# A nanobody against a Bifidobacterium CHAP domain

The surface covered by this nanobody lay on a CHAP domain-containing protein from Bifidobacterium catenulatum. It ran from a helix, across strands bearing both hydrophobic and polar side chains, to the neighboring loops.

Target sequence: MPGWGNAATWAGSAASAGYTVDGSPSAGSVIVFQPGVLGASAGYGHVAMVEEVRGDGSILISESNVLGLGVVSTREISASQLAAAGSGVRYIH

Starting nanobody sequence: QVQLVESGGGLVQAGGSLRLSCAASGSISSISPMGWYRQAPGKQRELVAAIIGERFKLYADSVKGRFTLSRDNAKNTVYLQMNSLKPEDTAVYYCNVQDDEPYWGQGTQVTVSS

The predicted pose of the binder on its target:
Amino acid sequence: MPGWGNAATWAGSAASAGYTVDGSPSAGSVIVFQPGVLGASAGYGHVAMVEEVRGDGSILISESNVLGLGVVSTREISASQLAAAGSGVRYIH
Amino acid sequence: QVQLVESGGGLVQAGGSLRLSCAASGSISSISPMGWYRQAPGKQRELVAAIIGERFKLYADSVKGRFTLSRDNAKNTVYLQMNSLKPEDTAVYYCNVQDDEPYWGQGTQVTVSS
Repeated sequence: MPGWGNAATWAGSAASAGYTVDGSPSAGSVIVFQPGVLGASAGYGHVAMVEEVRGDGSILISESNVLGLGVVSTREISASQLAAAGSGVRYIH
Repeated sequence: QVQLVESGGGLVQAGGSLRLSCAASGSISSISPMGWYRQAPGKQRELVAAIIGERFKLYADSVKGRFTLSRDNAKNTVYLQMNSLKPEDTAVYYCNVQDDEPYWGQGTQVTVSS
């Protein structure tokens, strides 16, 4: 399938649509993981919703299909994990 | 497990309108991107429109201003309102849900006669 299944394509498509895409999380933004980043699928990448940006630089995200089909769960990502991921994560605002 | 059922396709005169529906069975969160792709004979499948969450909507340049995507989370359904249809919109339209794995419907034919 062309394009849409790759995290870079989702961020690029959002930028082309006029949304702000950058490296800074905010509550309500979509976090886009490049394939293989922070547990994301090696073939497709991953998306999740940023629920909270904490004072220590960590974020809380909500995501689906990690614990089971259709199951929404939350995951905390530490500031050090985000730093190590670098440009492997992007945010759509 | 997740099944996508498209409806609303058909034959329409140029300038006319159609509304496509895609109902998802099973549990799909509002976080999962949903949308529509199309494929005309001899062409690659292309993105038409997609929605991520409740408010992030993407449209192919060729359909902007003519097609409108909306989502009903209570019914796990996305709709594509297609106005001012042109013969070049003729294609099989596929519903898609993207997460860690893509799920595809079987497609619905849209044919626009000149």

All structures and binding changes here came from a computer model judging predicted interfaces, not from measurement. Residues were numbered sequentially along each chain, without an antibody numbering scheme. A script made each candidate by mutating the running best, initially the starting nanobody, in its binding loops (CDR1, CDR2 and CDR3).

## The helix and its surroundings

The first candidate combined I52M, D100H and P102F. The binder's I52, in CDR2, had rested on target W4 and V30, while in CDR3, D100 had hydrogen-bonded to target H46 and P102 had touched Y44. The three mutations left the predicted stability of the complex about unchanged and were not kept. In a shifted pose, M52 met target W10, V30, V47, A48 and M49, H100 met N65, and F102 met G5, N6 and Y44. Lost packing on target W4 and lost hydrogen bonds may have offset these gains.

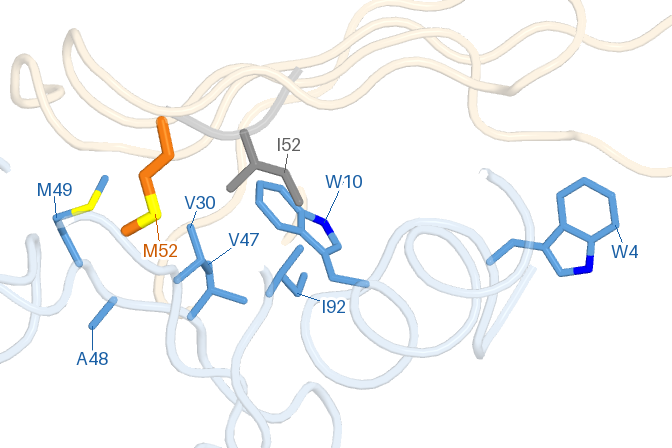
I52M, with the old side chain in gray, the new one in orange, and target residues including W4, W10, V30 and M49 in blue. In every panel, a dashed line is a polar contact in that particular model; the text counts only contacts that most of the models share.

Next came K57T, L58R and P102E. In CDR2, the backbone of K57 had bonded to target Y19, and L58 had lain against W4, S13 and A14; P102 had touched target Y44. Next to the running best, this variant was predicted to bind worse. It had no reliable pose, so its contacts could not be read. Placing charges against largely nonpolar surface was a plausible cost, though no single mutation could be blamed.

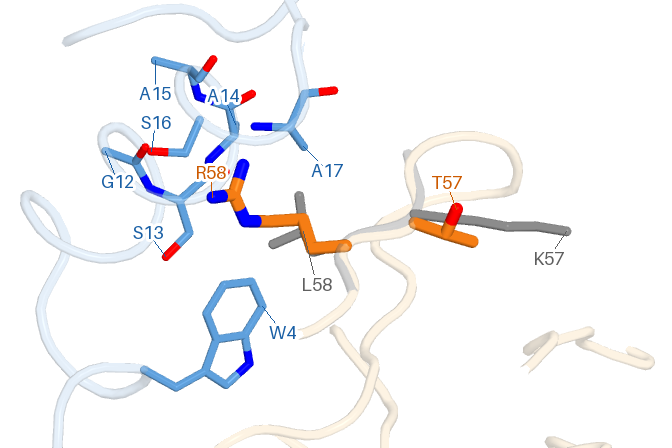
L58R and K57T, laid onto the earlier design's pose, near target W4, S13, A14 and A17.

S27N changed a CDR1 serine that sat against target G70. As a result, predicted affinity was neither gained nor lost. The asparagine touched the same glycine, suggesting that a slightly longer polar side chain offered this loop nothing new.

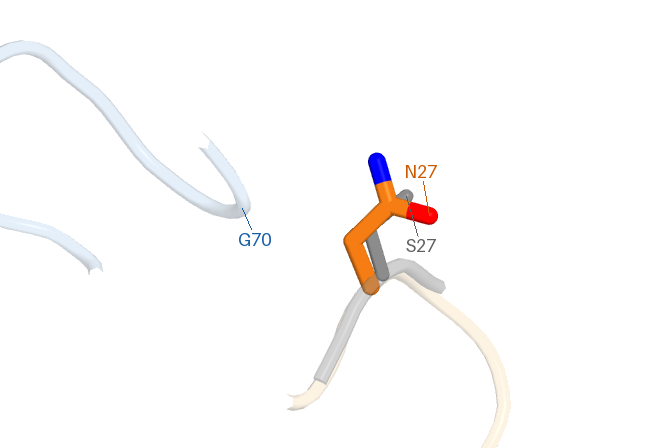
S27N beside target G70.

Another candidate carried S32H, L58I and D100H. The binder's S32 and D100 had hydrogen-bonded to target S64 and H46 respectively, and L58 had covered target W4, S13 and A14. The outcome was a modelled complex about as stable as before. H32 bonded to both S64 and N65 of the target, but I58 retained only S13, and H100 merely grazed S41, Y44 and N65. Added polar contact in CDR1 may have balanced thinner packing on the helix.

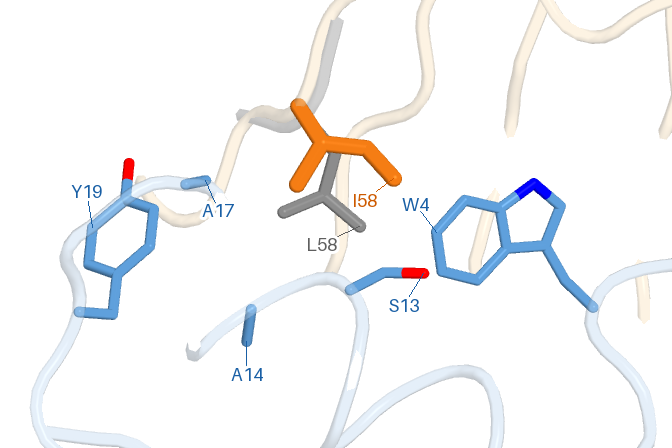
L58I near target W4, S13, A14 and Y19.

Q98F replaced a CDR3 glutamine lying against target W4 and W10. The variant was predicted to bind about as well as the running best. Its ring reached target A7, W10 and Y44, but binder S32 lost its hydrogen bond to target S64. The site appeared to accept a hydrophobic group, with the bulky ring perhaps disturbing nearby CDR1.

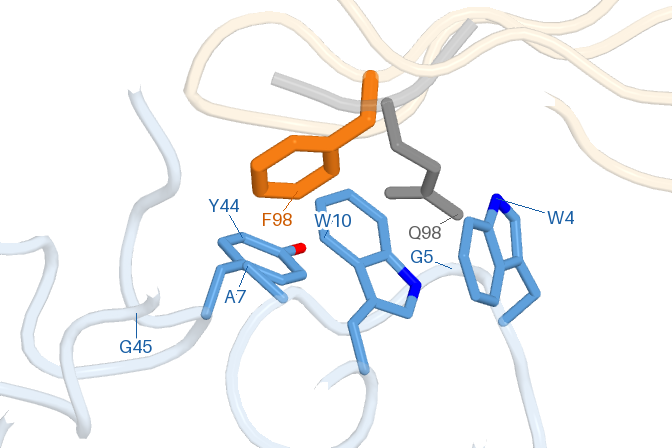
Q98F among target W4, A7, W10 and Y44.

## The loop around L69 and the adjoining strands

D99L altered the next CDR3 residue, an aspartate that had both touched and hydrogen-bonded to target N65. Predicted affinity was gained, and this candidate became the running best. The leucine gave up the bond but stayed against N65 and reached target L69, while binder A50 and L58 settled onto target W10. Pairing two leucines probably buried hydrophobic surface and avoided the cost of stripping water from a charged group.

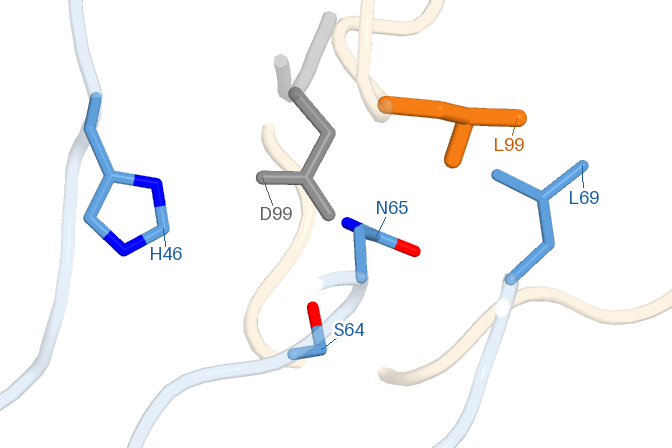
D99L with target H46, S64, N65 and L69.

P33A shortened a CDR1 proline that by then sat against target W10 and V47. The mutation destabilized the modelled complex. Alanine kept W10 but no longer reached V47, and binder S32 lost a hydrogen bond to target N65. New bonds elsewhere did not compensate, suggesting that the proline ring both filled a hydrophobic space and held its loop in shape.

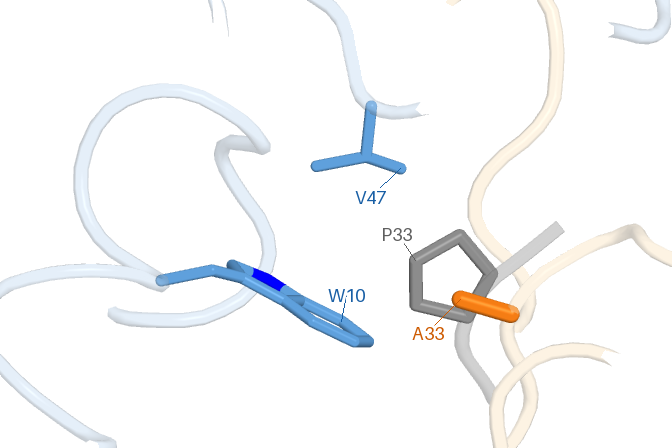
P33A beside target W10 and V47.

I31L rearranged the branching of a CDR1 side chain lying across target M49, S62, E63 and V72. Compared with the running best, the variant was expected to bind about equally well, and it was set aside. Leucine touched the same strand residues, so this patch seemed to accept either aliphatic shape.

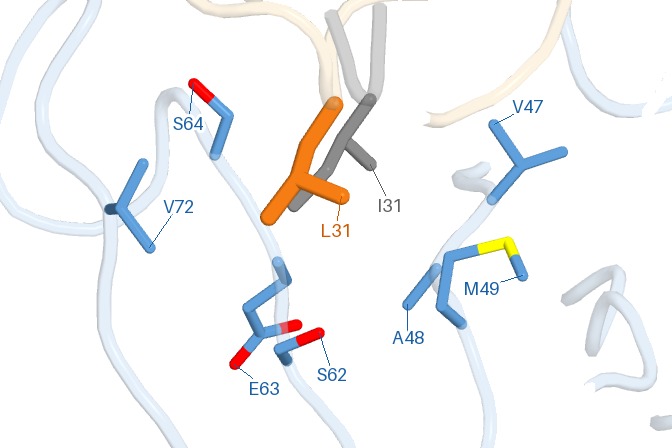
I31L against target M49, S62, E63 and V72.

S27F, S29Y and D100F introduced aromatic rings together. The binder's S27 had brushed target L69 and G70, S29 had hydrogen-bonded to S64, and D100 had come to rest on L69. As a result of these mutations, predicted affinity was lost. F27 lay on target L69, Y29 on G70 and F100 on S41. Giving up the short serine's bond to S64 was one possible cause, although the effects could not be separated.

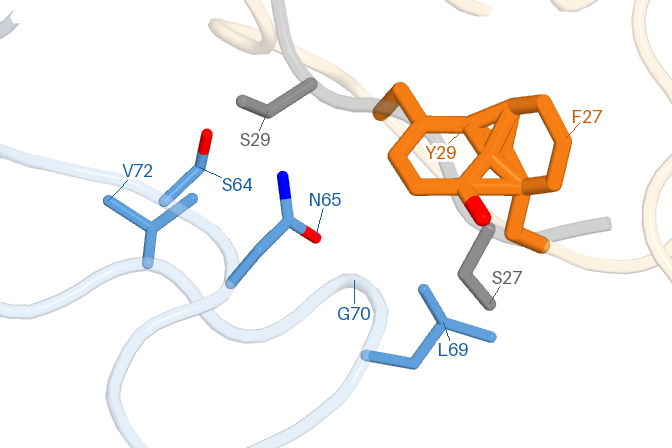
S29Y and S27F near target S64, L69 and G70.

The following candidate combined S30Y, I31L and E101R. In CDR1, S30 had lacked a steady partner and I31 had spanned target M49, S62, E63 and V72; in CDR3, E101 had touched target Y44. Together the mutations stabilized the predicted complex, and all three were carried forward. Y30 now covered target V72, L31 retained S62, E63 and V72, and R101 stayed on Y44. Binder S27 also gained a backbone hydrogen bond with target G70. Because I31L alone had been neutral, the benefit plausibly involved the new tyrosine packing, arginine's liking for aromatic rings, or the combination.

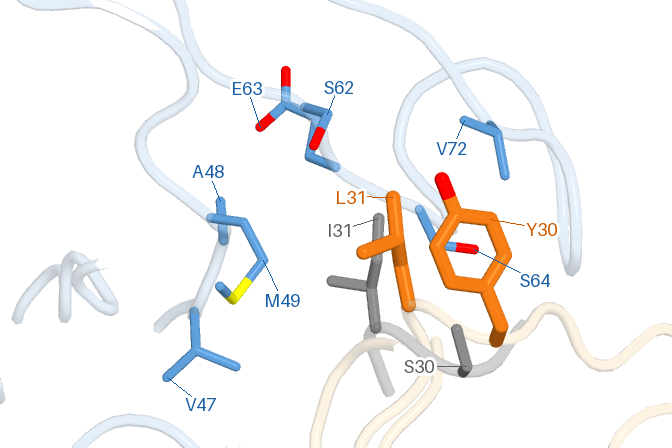
I31L and S30Y with target S62, E63 and V72.

## Around W10 and along the loop edge

I51V trimmed a CDR2 isoleucine that had only skimmed target W10. Next to the running best, the variant was predicted to bind worse. Valine made no consistent target contact, its neighbor I52 traded target A48 and M49 for V30, and binder L58 lost target I92. The isoleucine may therefore have mattered indirectly, by positioning other CDR2 side chains.

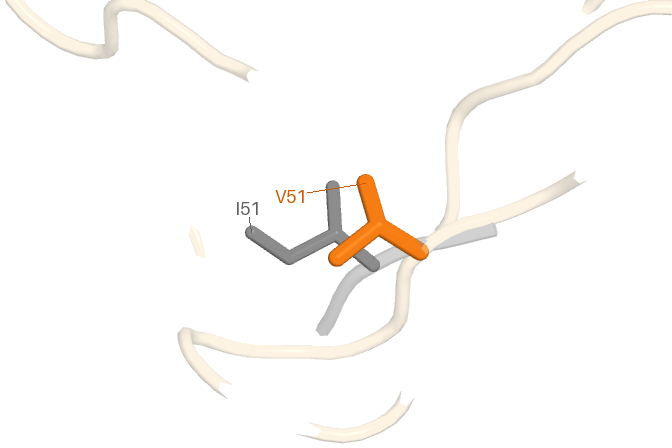
I51V, with no target residue close enough to be drawn.

S27P replaced the serine that now leaned on target L69 and shared a backbone hydrogen bond with G70. Affinity rose in the prediction, and the proline joined the running best. Both interactions persisted, while binder S32 lost its bond to target N65, so the contacts did not explain the gain. Proline restricts backbone motion and may have held CDR1 nearer its bound shape.

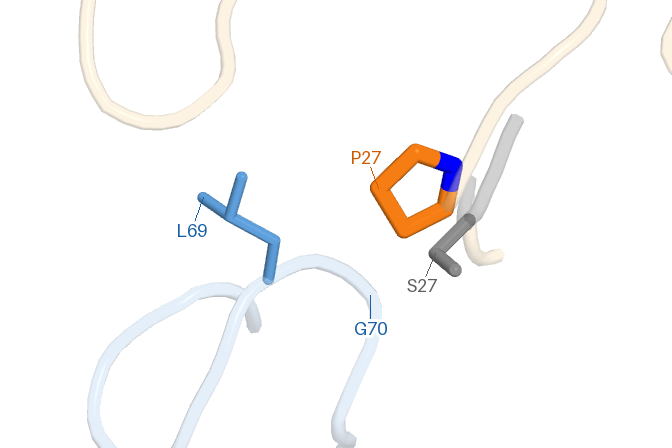
S27P beside target L69 and G70.

D100I exchanged the CDR3 aspartate resting on target L69 for a branched hydrocarbon. This left the computed stability of the complex essentially unchanged, and the aspartate stayed. Isoleucine also lay on L69, but the backbone of binder Q98 lost a hydrogen bond to target N65, possibly cancelling any benefit from the more hydrophobic contact.

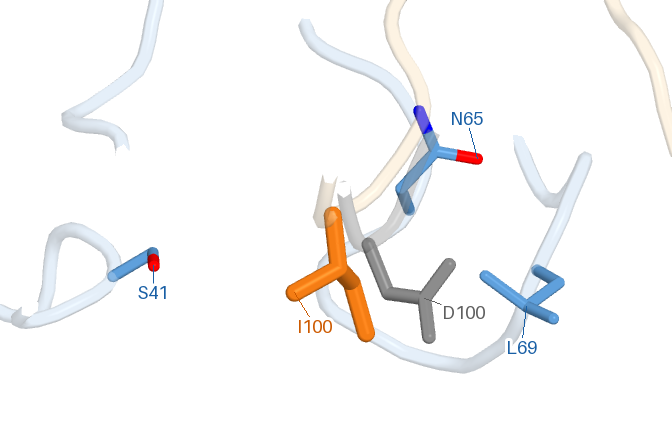
D100I near target S41, N65 and L69.

## The strand face and the neighboring helix

S32Y, F56Y and K57F were tried together. The binder's S32 had lightly touched target S64 and N65, F56 had nestled among V30, M49, I92 and H93, and K57 had grazed Y19. This variant was predicted to bind far worse than the running best. It could not be placed on the target with confidence, leaving the cause uncertain. Tyrosine might have crowded position 32, although histidine had been tolerated in an earlier design, or the added hydroxyl at 56 might have suited its mostly nonpolar surroundings poorly.

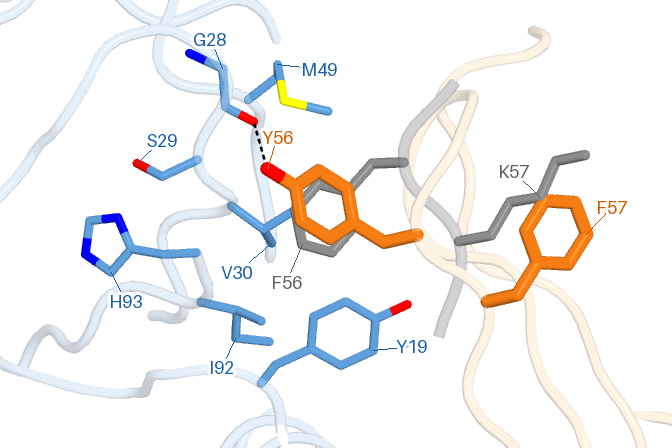
F56Y and K57F with target Y19, V30, M49, I92 and H93.

Another set comprised Y30E, S32R and I52V. The binder's Y30 had covered target V72, S32 had sat loosely by S64 and N65, and I52 had pressed against W10, V47, A48 and M49. As a result, a large amount of predicted affinity was lost, and no dependable pose emerged. The set removed an aromatic ring, introduced charges and shortened a central hydrophobic side chain, any of which could have contributed.

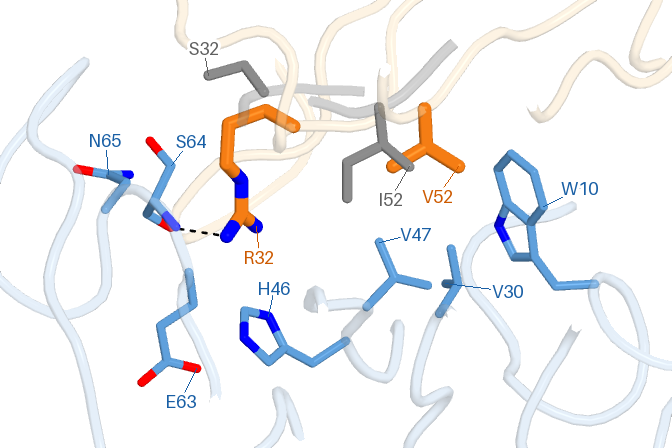
I52V and S32R with target W10, V47, S64 and N65.

K57T, Q98I and D100I made up the next candidate. The binder's K57 had just reached target Y19, Q98 had touched A7 and bonded through its backbone to N65, and D100 had rested on L69. The mutations greatly stabilized the modelled complex and were all kept. I98 lay against target A7 and W10, while T57 still only grazed Y19 and I100 stayed on L69. Binder L99 now supplied a backbone bond to target N65, and L31 reached M49. Since D100I alone had been neutral, compact hydrophobic packing at 98 was an appealing explanation. However, Q98I was never tested alone, and phenylalanine there had brought no gain.

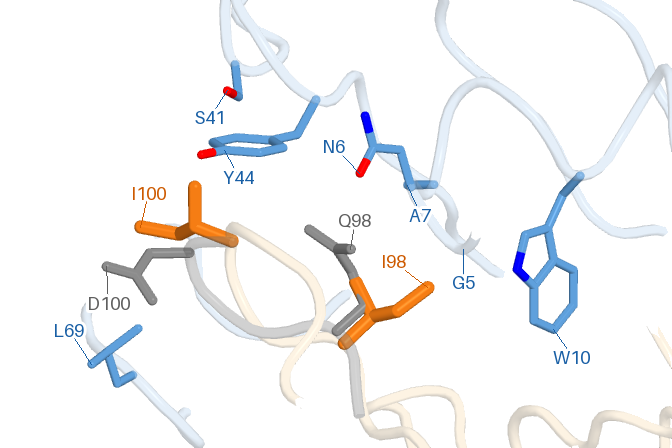
Q98I and D100I with target A7, W10, Y44 and L69.

## The interface as a whole

That candidate was the best overall, with a confidently modelled interface and far better predicted binding than the start. It carried S27P, S30Y, I31L, K57T, Q98I, D99L, D100I and E101R.

Final nanobody sequence: QVQLVESGGGLVQAGGSLRLSCAASGPISYLSPMGWYRQAPGKQRELVAAIIGERFTLYADSVKGRFTLSRDNAKNTVYLQMNSLKPEDTAVYYCNVILIRPYWGQGTQVTVSS

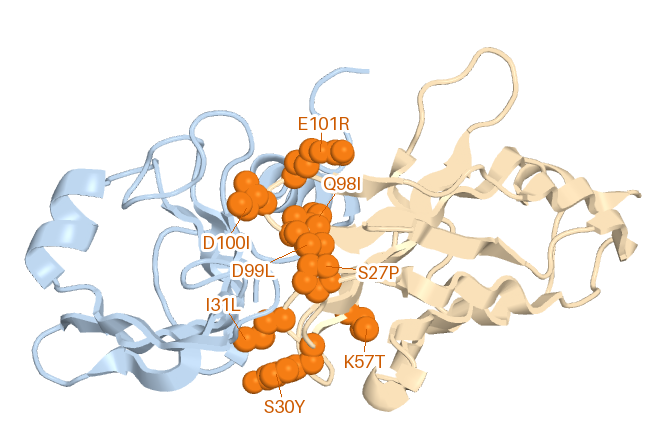
The whole final complex, with the target in pale blue, the binder in pale orange and the side chains that differ from the start as orange spheres.

The predictions favored a hydrophobic cover over target W10 and the adjacent helix and strands, supplied by binder P33, I52, F56, L58 and I98, probably with support from I51. Toward target N65, L69 and G70, they favored leucine at binder position 99 and proline at 27, each a gain on its own. The preferred designs also had a small hydrogen-bonding serine at 29 facing target S64, a tyrosine at 30 over V72, and an arginine at 101 against Y44. Binder position 31 accepted leucine or isoleucine, and 100 tolerated either a charged or an aliphatic side chain.

The predictions argued most directly against shrinking binder P33 or I51. With less certainty, because the mutations came in groups, they also disfavored aromatic rings at 27 and 29, tyrosine or arginine at 32, a shorter side chain at 52, tyrosine at 56 with phenylalanine at 57, and charges at 30, 58 or 102.